# Substitutions in a minibinder against a Streptomyces replication-relaxation family protein

The target was a replication-relaxation family protein from Streptomyces.

Target sequence: DAGGGDRLALLVLAQYRMATTEQMHLIVAPGVRIEQTRRRLAKLRAEGLVDRITLPQAGRTRAWFVTRYGAQVVAEWPELRDWQPSKLVGDRTAARLRAGHALTVTETGIAFLQDARRRGDVCRPLDWIPEVHHSLGSGEAVIPDAAVLPAQPRRR

Starting binder: MYRIKGMKSFDDGKLTFYLIAFENEDGEKLFWVVVKTKEKRAPAYVYEVKSKEEIIKVLEKYSGLSDNKKVLEKLIDEFEREYLR

Predicted starting complex, target first:
Amino acid sequence: DAGGGDRLALLVLAQYRMATTEQMHLIVAPGVRIEQTRRRLAKLRAEGLVDRITLPQAGRTRAWFVTRYGAQVVAEWPELRDWQPSKLVGDRTAARLRAGHALTVTETGIAFLQDARRRGDVCRPLDWIPEVHHSLGSGEAVIPDAAVLPAQPRRR
Amino acid sequence: MYRIKGMKSFDDGKLTFYLIAFENEDGEKLFWVVVKTKEKRAPAYVYEVKSKEEIIKVLEKYSGLSDNKKVLEKLIDEFEREYLR
């Protein structure tokens, strides 16, 4: 196992939940040819660590996600200290149902990376943990561990 | 799949704020305000908004707006004109 690129790809797919081949490329290896990203994903799939679905509305775009086995492997890694997989991790039917939202979140994460670069800030793929709050006034909030802001802002 | 059609951002040194307009293949639109800290391995807070008034309500929750009110109001007005109409 190469370690560097393979490890980052798995960590990104676990933390972001889903990414297209093109999104993975932009996150993991934007400076090289996309064929290297395709080979990496195919290798990880052959090893049983990731799986994919084809998005019919996106012209055969493939969306990747970790399998249950892949999730078990990465859950031990220190980069994902507080991460827990979804109960439906690896399930292709669940992946199809959630792809629209998950890929929108991943697209937003790429925009954060690119915006930070434009401003001269440092932002790495794993620096942001996707978390979605409901619409204004819903009252629902994710109550994360001590390192995460509550639904109402709190400084410091 | 929603794609980003436009984004405005503001960084007050402690927080980064984003106004994001999405559109999917069917032409449906989605608008977010995102509040992001600069801490590593931290979540962002995402608020779905439908109007300029809702954007203002979200931004008023965060104290970083007071020093840059005119700049942020201009940014919000530009976002509304470009995407919320």
């Amino acid at each position: 196992d190469a370690g560097g690129g393979d490890r980052l790809a798995l960590l990104v797919l676990a933390q972001y939940r889903m990414a297209t081949t093109e999104q993975m490329h932009l996150i993991v290896a934007p400076g090289v040819r996309i064929e290297q990203t395709r080979r990496r994903l195919a290798k990880l799939r052959a090893e049983g660590l990731v799986d994919r679905i084809t998005l019919p509305q996106a012209g055969r775009t493939r969306a990747w996600f970790v399998t249950r086995y892949g999730a078990q492997v990465v859950a031990e890694w220190p980069e994902l200290r507080d991460w827990q997989p979804s109960k439906l991790v690896g399930d292709r039917t669940a992946a199809r149902l959630r792809a629209g939202h998950a890929l929108t979140v991943t697209e937003t994460g790429i925009a954060f990376l690119q915006d930070a670069r434009r401003r001269g800030d440092v932002c790495r793929p794993l620096d942001w943990i996707p978390e979605v709050h409901h619409s204004l006034g819903s009252g629902e909030a994710v109550i994360p561990d001590a390192a995460v802001l509550p639904a109402q802002p709190r400084r410091r | 799949m929603y794609r980003i059609k436009g984004m405005k951002s503001f960084d007050d040194g402690k927080l980064t704020f984003y106004l994001i307009a999405f559109e999917n293949e069917d032409g449906e639109k989605l608008f977010w305000v995102v509040v992001k800290t600069k801490e590593k391995r931290a979540p962002a807070y995402v608020y779905e908004v439908k109007s300029k008034e809702e954007i203002i309500k979200v931004l008023e929750k965060y104290s970083g707006l007071s020093d840059n009110k005119k700049v942020l109001e201009k940014l919000i007005d530009e976002f509304e004109r470009e995407y919320l109409r």

None of these binders was made or assayed, so every structure and binding effect here is a prediction.

## Round 1: I20Y/V34Y

Binder I20, on strand 2, grazed target T108, while V34, on strand 3, packed against target F112. Checked in silico, I20Y/V34Y looked like a downgrade, and the starting design remained the reference, the running best. No reliable pose emerged. The tyrosines may have been too bulky for this face of the sheet, though neither was tried alone.

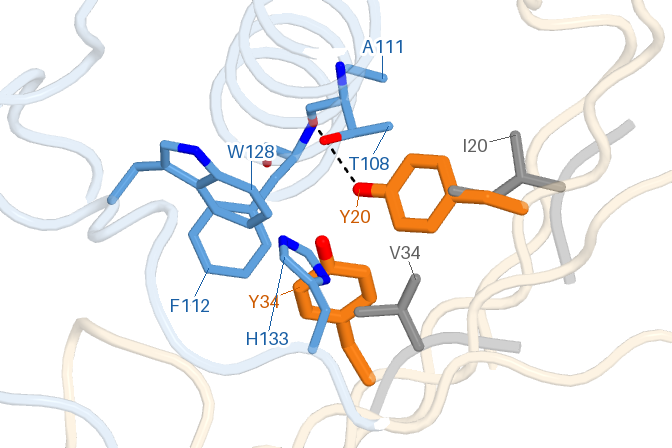
I20Y/V34Y, with old side chains in gray, new ones in orange, and target T108, A111, F112, W128 and H133 in blue. Here and below, any dashes link polar atoms that lie close in one sampled model; the text counts only contacts that most of the models share.

## Round 2: Y2F/Y45K

Binder Y2, in the N-terminal loop, rested on target T104, and Y45, on strand 4, lay against target H133. Y2F/Y45K appeared to improve predicted binding greatly and became the reference.

In a shifted pose, F2 only brushed target T104 and E107, while K45 packed against target E131. Binder P43 gained contact with target I129, and binder W32 lost its packing on target T108. A lysine beside an acidic residue plausibly helped, but the two substitutions were never separated.

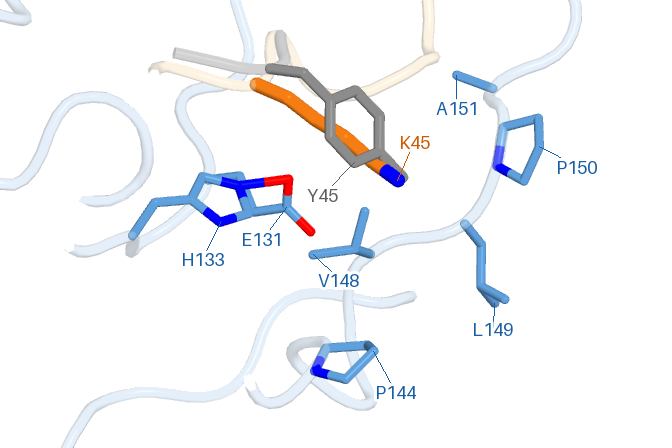
Y45K with target E131, H133 and neighboring residues.

## Round 3: K36T/K40A

Binder K36, on strand 3, leaned on target F112, and loop residue K40 skimmed target D127 and I129. The K36T/K40A change hurt predicted binding badly and was dropped. The variant could not be placed with confidence. Possible causes were the loss of lysine's long hydrocarbon stem against F112 and the loss of positive charge near D127.

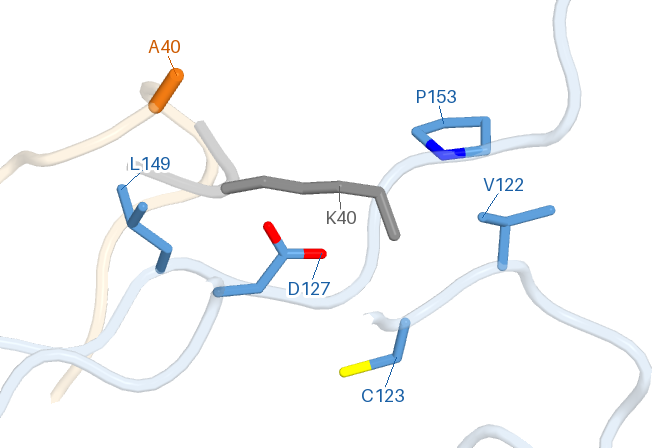
K40A with target V122, C123, D127, L149 and P153.

## Round 4: T16S

Binder T16, on strand 2, had no consistent contact with the target. With T16S, predicted binding improved, and the substitution joined the reference. S16 lightly touched target R119, and the pose moved so that binder D11 packed against that arginine. Removing threonine's methyl group may have allowed a closer approach.

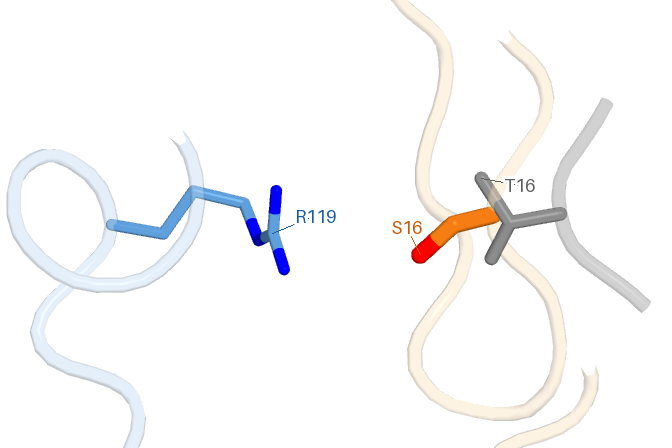
T16S with target R119.

## Round 5: L30E/A44Q

Binder L30, on strand 3, grazed target T104. Binder A44, on strand 4, sat against target W128 and formed backbone hydrogen bonds with target I129 and E131, as paired strands do. The computed binding outlook for L30E/A44Q was strongly negative, so the reference stood. No dependable pose was found. Glutamine may have crowded the strand pairing, but this round could not apportion the blame.

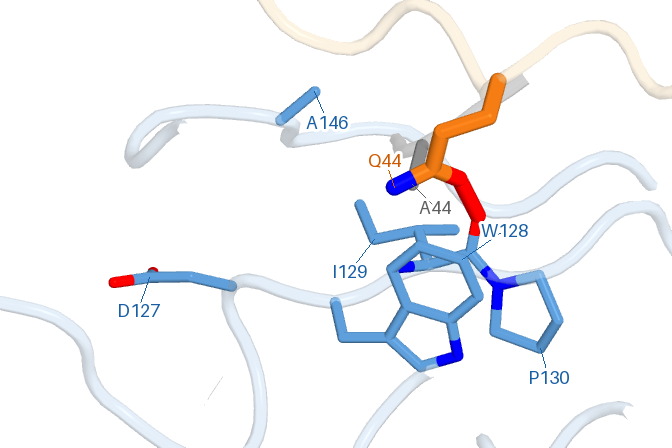
A44Q with target D127, W128, I129, P130 and A146.

## Round 6: E48F

Binder E48, on strand 4, made only glancing contact with target H133 and L136. E48F rendered the binder far less potent in the prediction and was set aside. Without a trustworthy pose, there were no contacts to explain the loss. One possibility was that the ring lacked room among its neighbors.

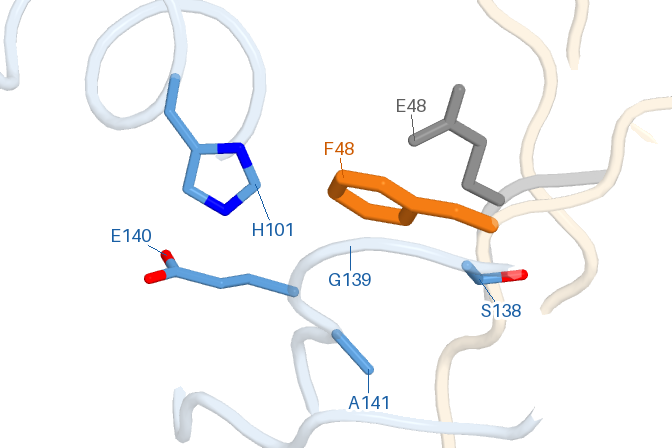
E48F with target H101, S138, G139, E140 and A141.

## Round 7: A44Q/E48F

Both substitutions fell on binder strand 4, where A44 met target W128, I129 and E131, and E48 skimmed target H133 and L136. In silico, the pair looked like a major downgrade and was not kept. Again the binder had no convincing placement. E48F had already done that alone, so little could be inferred about A44Q.

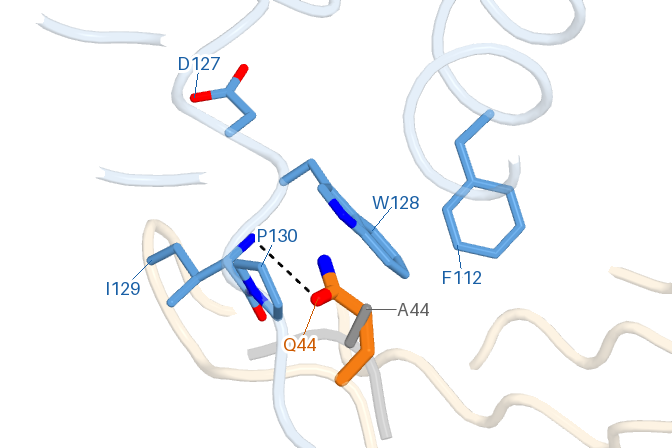
A44Q with target F112, D127, W128, I129 and P130.

## Round 8: L30E/E48F

In the reference, binder L30 just reached target T104, and binder E48 just reached target H133 and L136. L30E/E48F appeared to impair modelled binding severely, leaving the reference unchanged.

The pose shifted, with E30 packing against and hydrogen bonding to target H101, and F48 resting on target H133. Binder M7 lost its packing on target A111. The new contacts seemed to come at the expense of the wider fit.

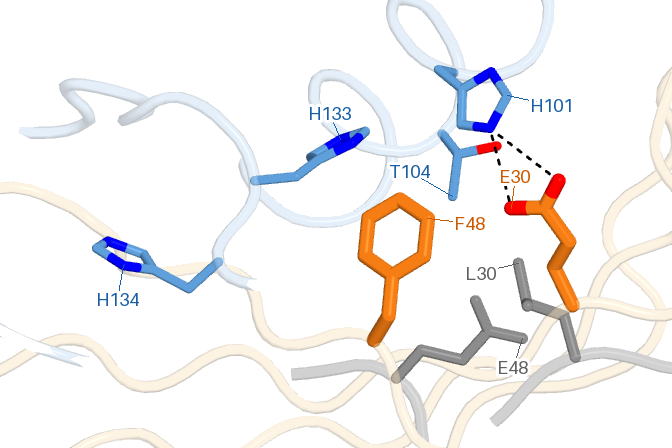
L30E/E48F with target H101, T104, H133 and H134.

## Round 9: F22N/D26N

Binder F22, on strand 2, packed against target T104, while loop residue D26 had no stable target contact. The F22N/D26N change hurt predicted binding heavily and was discarded.

N22 still met T104 and added a hydrogen bond to it, while N26 stayed off the interface. As the pose moved, binder F2 picked up target L55, G100 and L103, but packing was lost between binder M1 and target L103 and between binder Y18 and target D115. The hydrogen bond probably could not replace the ring's broad nonpolar surface.

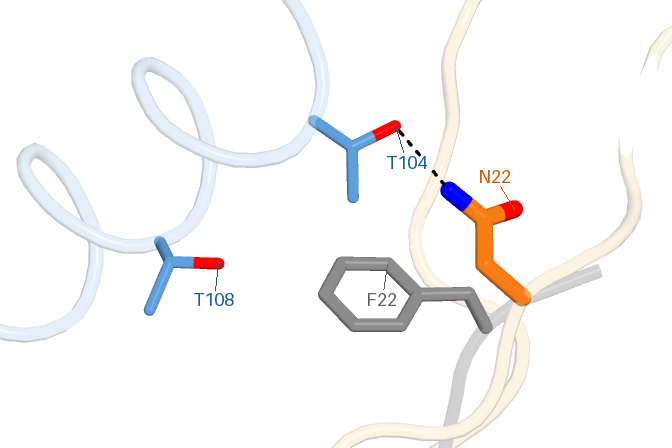
F22N with target T104 and T108.

## Round 10: E54T

Binder E54, on helix 1, had no lasting contact with the target. With E54T, computed binding weakened sharply, so the glutamate stayed. T54 brushed target V148, and in the altered pose binder D11 lost its packing and salt bridge with target R119, while also moving away from the like charge of target D121. The local contacts did not explain so large an effect.

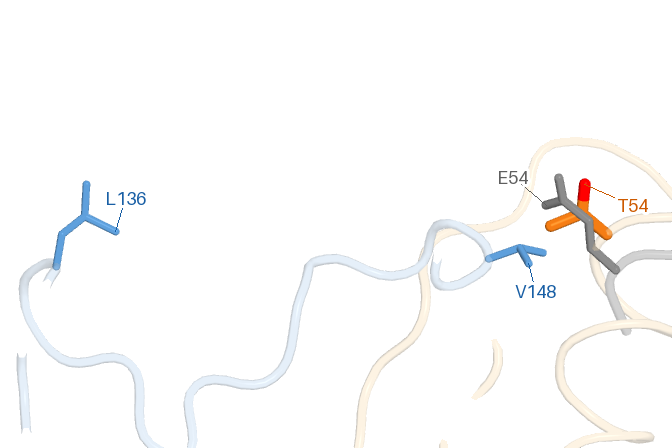
E54T with target L136 and V148.

## Round 11: L30E

This round changed only binder L30, which lightly touched target T104. The predicted binding outlook for L30E was negative, and leucine was retained.

E30 again packed against target H101 and hydrogen bonded to it. The binder shifted: its M1 left target L103 for P56 and Q57, its F2 took up L103, and its D11 stopped packing against target R119. Partly burying a carboxylate may have cost more than the hydrogen bond returned.

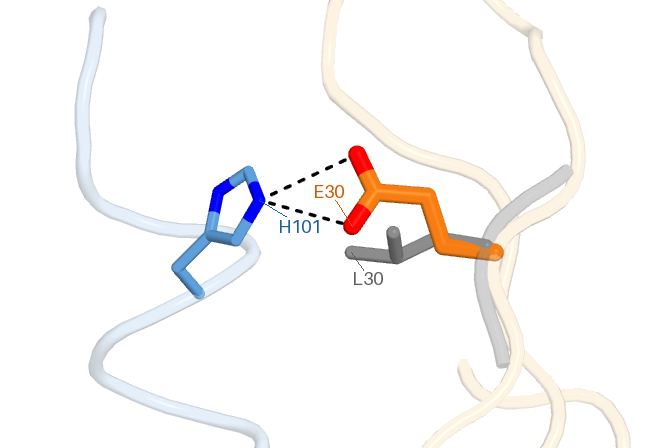
L30E with target H101, the old binder laid onto the new pose.

## Round 12: A44Q

Binder A44, which lay against target W128 and paired with the backbone of target I129 and E131, was now changed alone. A44Q rendered the binder much less potent by prediction and was rejected.

Q44 still touched W128, but the backbone hydrogen bonds were gone. The displaced binder also lost M7's packing on target A111 and D11's packing and salt bridge with target R119. A small side chain was probably what let the two backbones come close enough to pair.

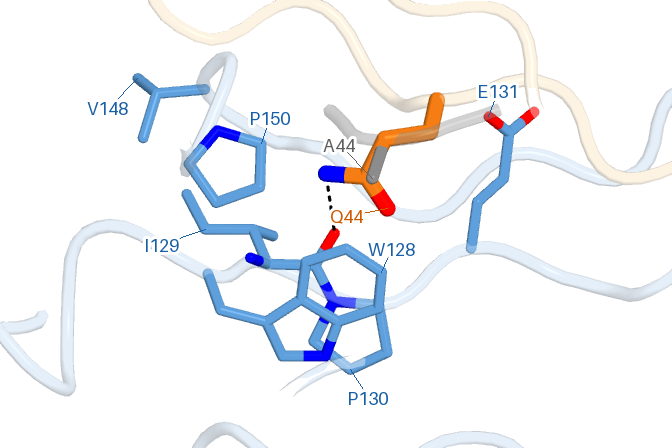
A44Q with target W128, I129, P130, E131, V148 and P150.

## Round 13: F2L/S16T

In the reference, binder F2 packed against target T104, and binder S16 grazed target R119. Checked computationally, F2L/S16T looked like a steep downgrade and was not carried forward.

L2 and T16 made the same contacts as their predecessors, but the pose changed and binder D11 no longer packed against R119. That mirrored round 4 and fitted a preference for serine at 16, although losing the ring at position 2 may also have mattered.

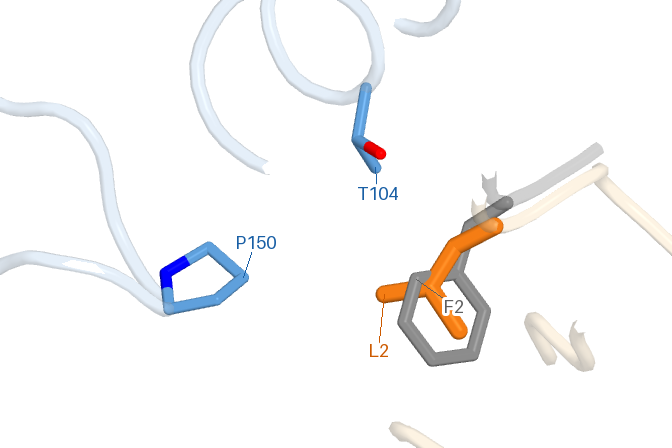
F2L with target T104 and P150.

## Round 14: F22N

Binder F22, resting on target T104, was replaced this time without D26N. F22N appeared to impair predicted binding greatly, and the reference held.

N22 stayed against T104 without the hydrogen bond seen in round 9. In the new pose, binder F2 and E54 gained packing on target L103 and L136, respectively, while binder M1 and Y18 lost theirs on target L103 and D115. F22N alone sufficed for a large loss, suggesting that this stretch of target helix suited a large hydrophobic partner.

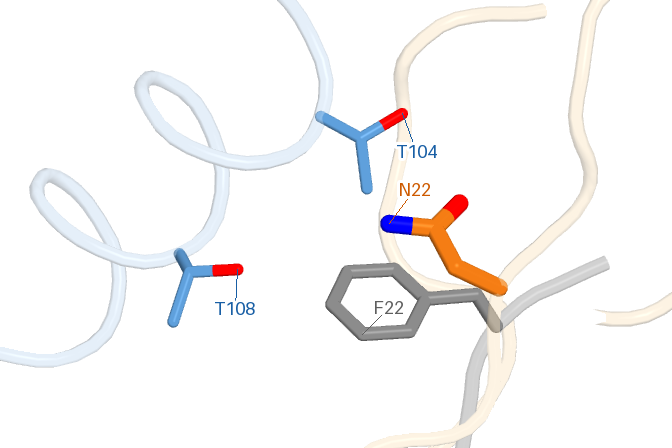
F22N with target T104 and T108.

## Round 15: W32L/E48F

Binder W32, on strand 3, covered target H101, T104, V105 and T108, while binder E48 skimmed target H133 and L136. The W32L/E48F change helped predicted binding and became the reference.

L32 only grazed T104 and T108, and F48 now packed against target H101, V105 and V132. With the shift in pose, binder L30 settled onto target H101 and T104, and binder R41 hydrogen bonded to the backbone of target L126. Binder I4, M7 and D11 lost their packing on target E107, A111 and R119, respectively.

Every variant combining F48 with W32 had fared far worse. The smaller leucine likely opened space for the phenylalanine, which took over part of the surface that tryptophan had covered. W32L was never tried alone, so its own share remained unknown.

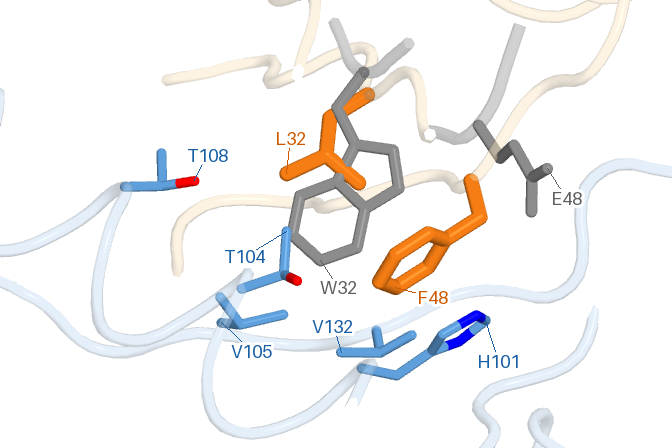
W32L/E48F with target H101, T104, V105, T108 and V132.

## Round 16: A42I

Binder A42, in the loop before strand 4, made slight contact with target I129. With A42I, modelled binding weakened drastically, and alanine was kept. No credible pose was obtained. A bulky, branched side chain may have disturbed the loop leading into the paired strand.

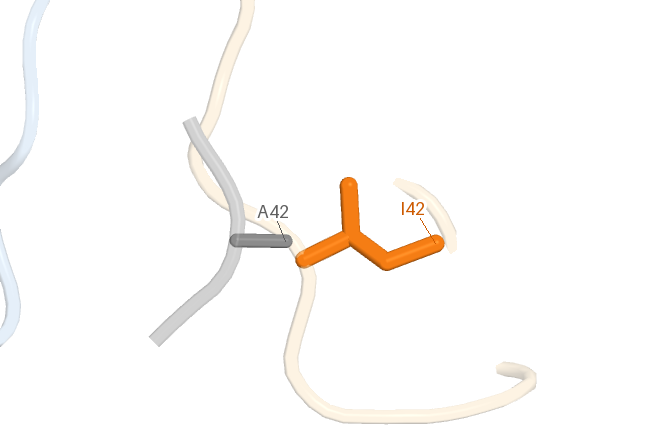
A42I, with the variant laid onto the earlier design's pose and no target residue near enough to draw.

## Round 17: M1L/K70E

Binder M1 now rested on target Q23, and K70, on binder helix 2, had no regular target contact. The predicted binding outlook for M1L/K70E was about neutral, so the reference stayed.

L1 packed against target T20, L55 and L103, E70 remained off the interface, and a shift in pose cost binder K45 its packing on target H133. The N-terminus had changed partners in several rounds, which suggested a loose attachment.

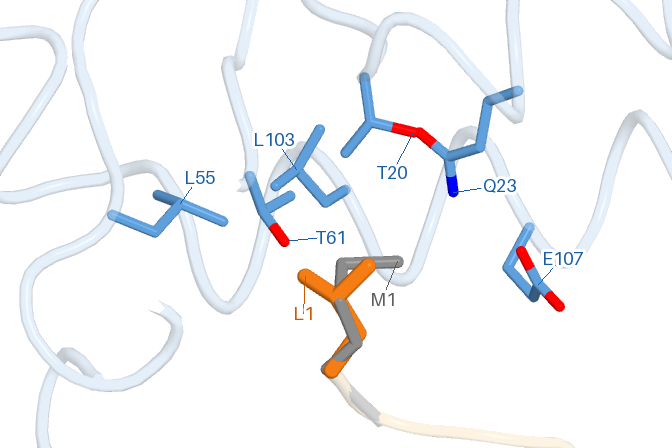
M1L with target T20, Q23, L55, T61, L103 and E107.

## The resulting design

The best design came from round 15 and carried Y2F/T16S/W32L/Y45K/E48F. Its predicted binding was far better than the starting binder's, and its interface was modelled with confidence.

Final binder: MFRIKGMKSFDDGKLSFYLIAFENEDGEKLFLVVVKTKEKRAPAKVYFVKSKEEIIKVLEKYSGLSDNKKVLEKLIDEFEREYLR

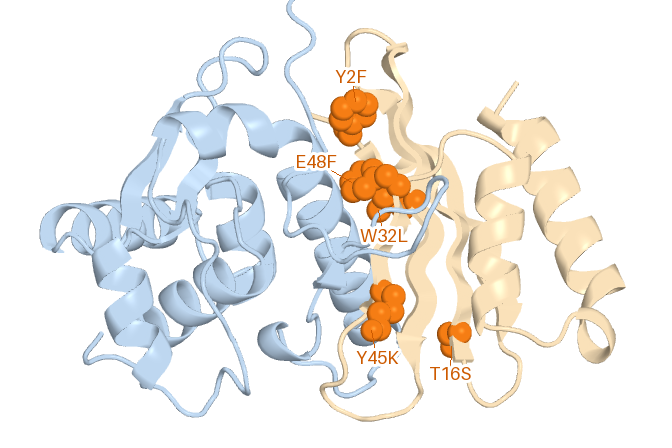
The whole final complex, with the target in pale blue, the binder in pale orange, and side chains that differ from the start as orange spheres.

## What this target wanted from a binder

The predictions favored an edge strand paired with the target, with binder A44 and V46 hydrogen bonding to the backbone of target I129, E131 and H133. Small alanines were preferred at binder positions 42 and 44. Alongside them, binder K45 formed a salt bridge with target E131, and binder R41 bonded to the backbone of target E79 and L126.

They also favored a largely hydrophobic sheet against the target's helical surface. Binder F22 and L30 covered target T104, while binder M7, Y18, V34 and K36 gathered around target F112. Phenylalanine at binder position 48 suited target H101, V105 and V132, but only with the smaller leucine at 32. Serine was preferred over threonine at binder position 16, and glutamate over threonine at 54, the latter for unclear reasons.

The binder substitutions to avoid, by these predictions, were added bulk at 42 or 44, polar replacements at 22 or 30 even when they offered a hydrogen bond, and F48 together with W32. I20Y/V34Y, K36T/K40A and F2L/S16T were also disfavored, though judged only as pairs.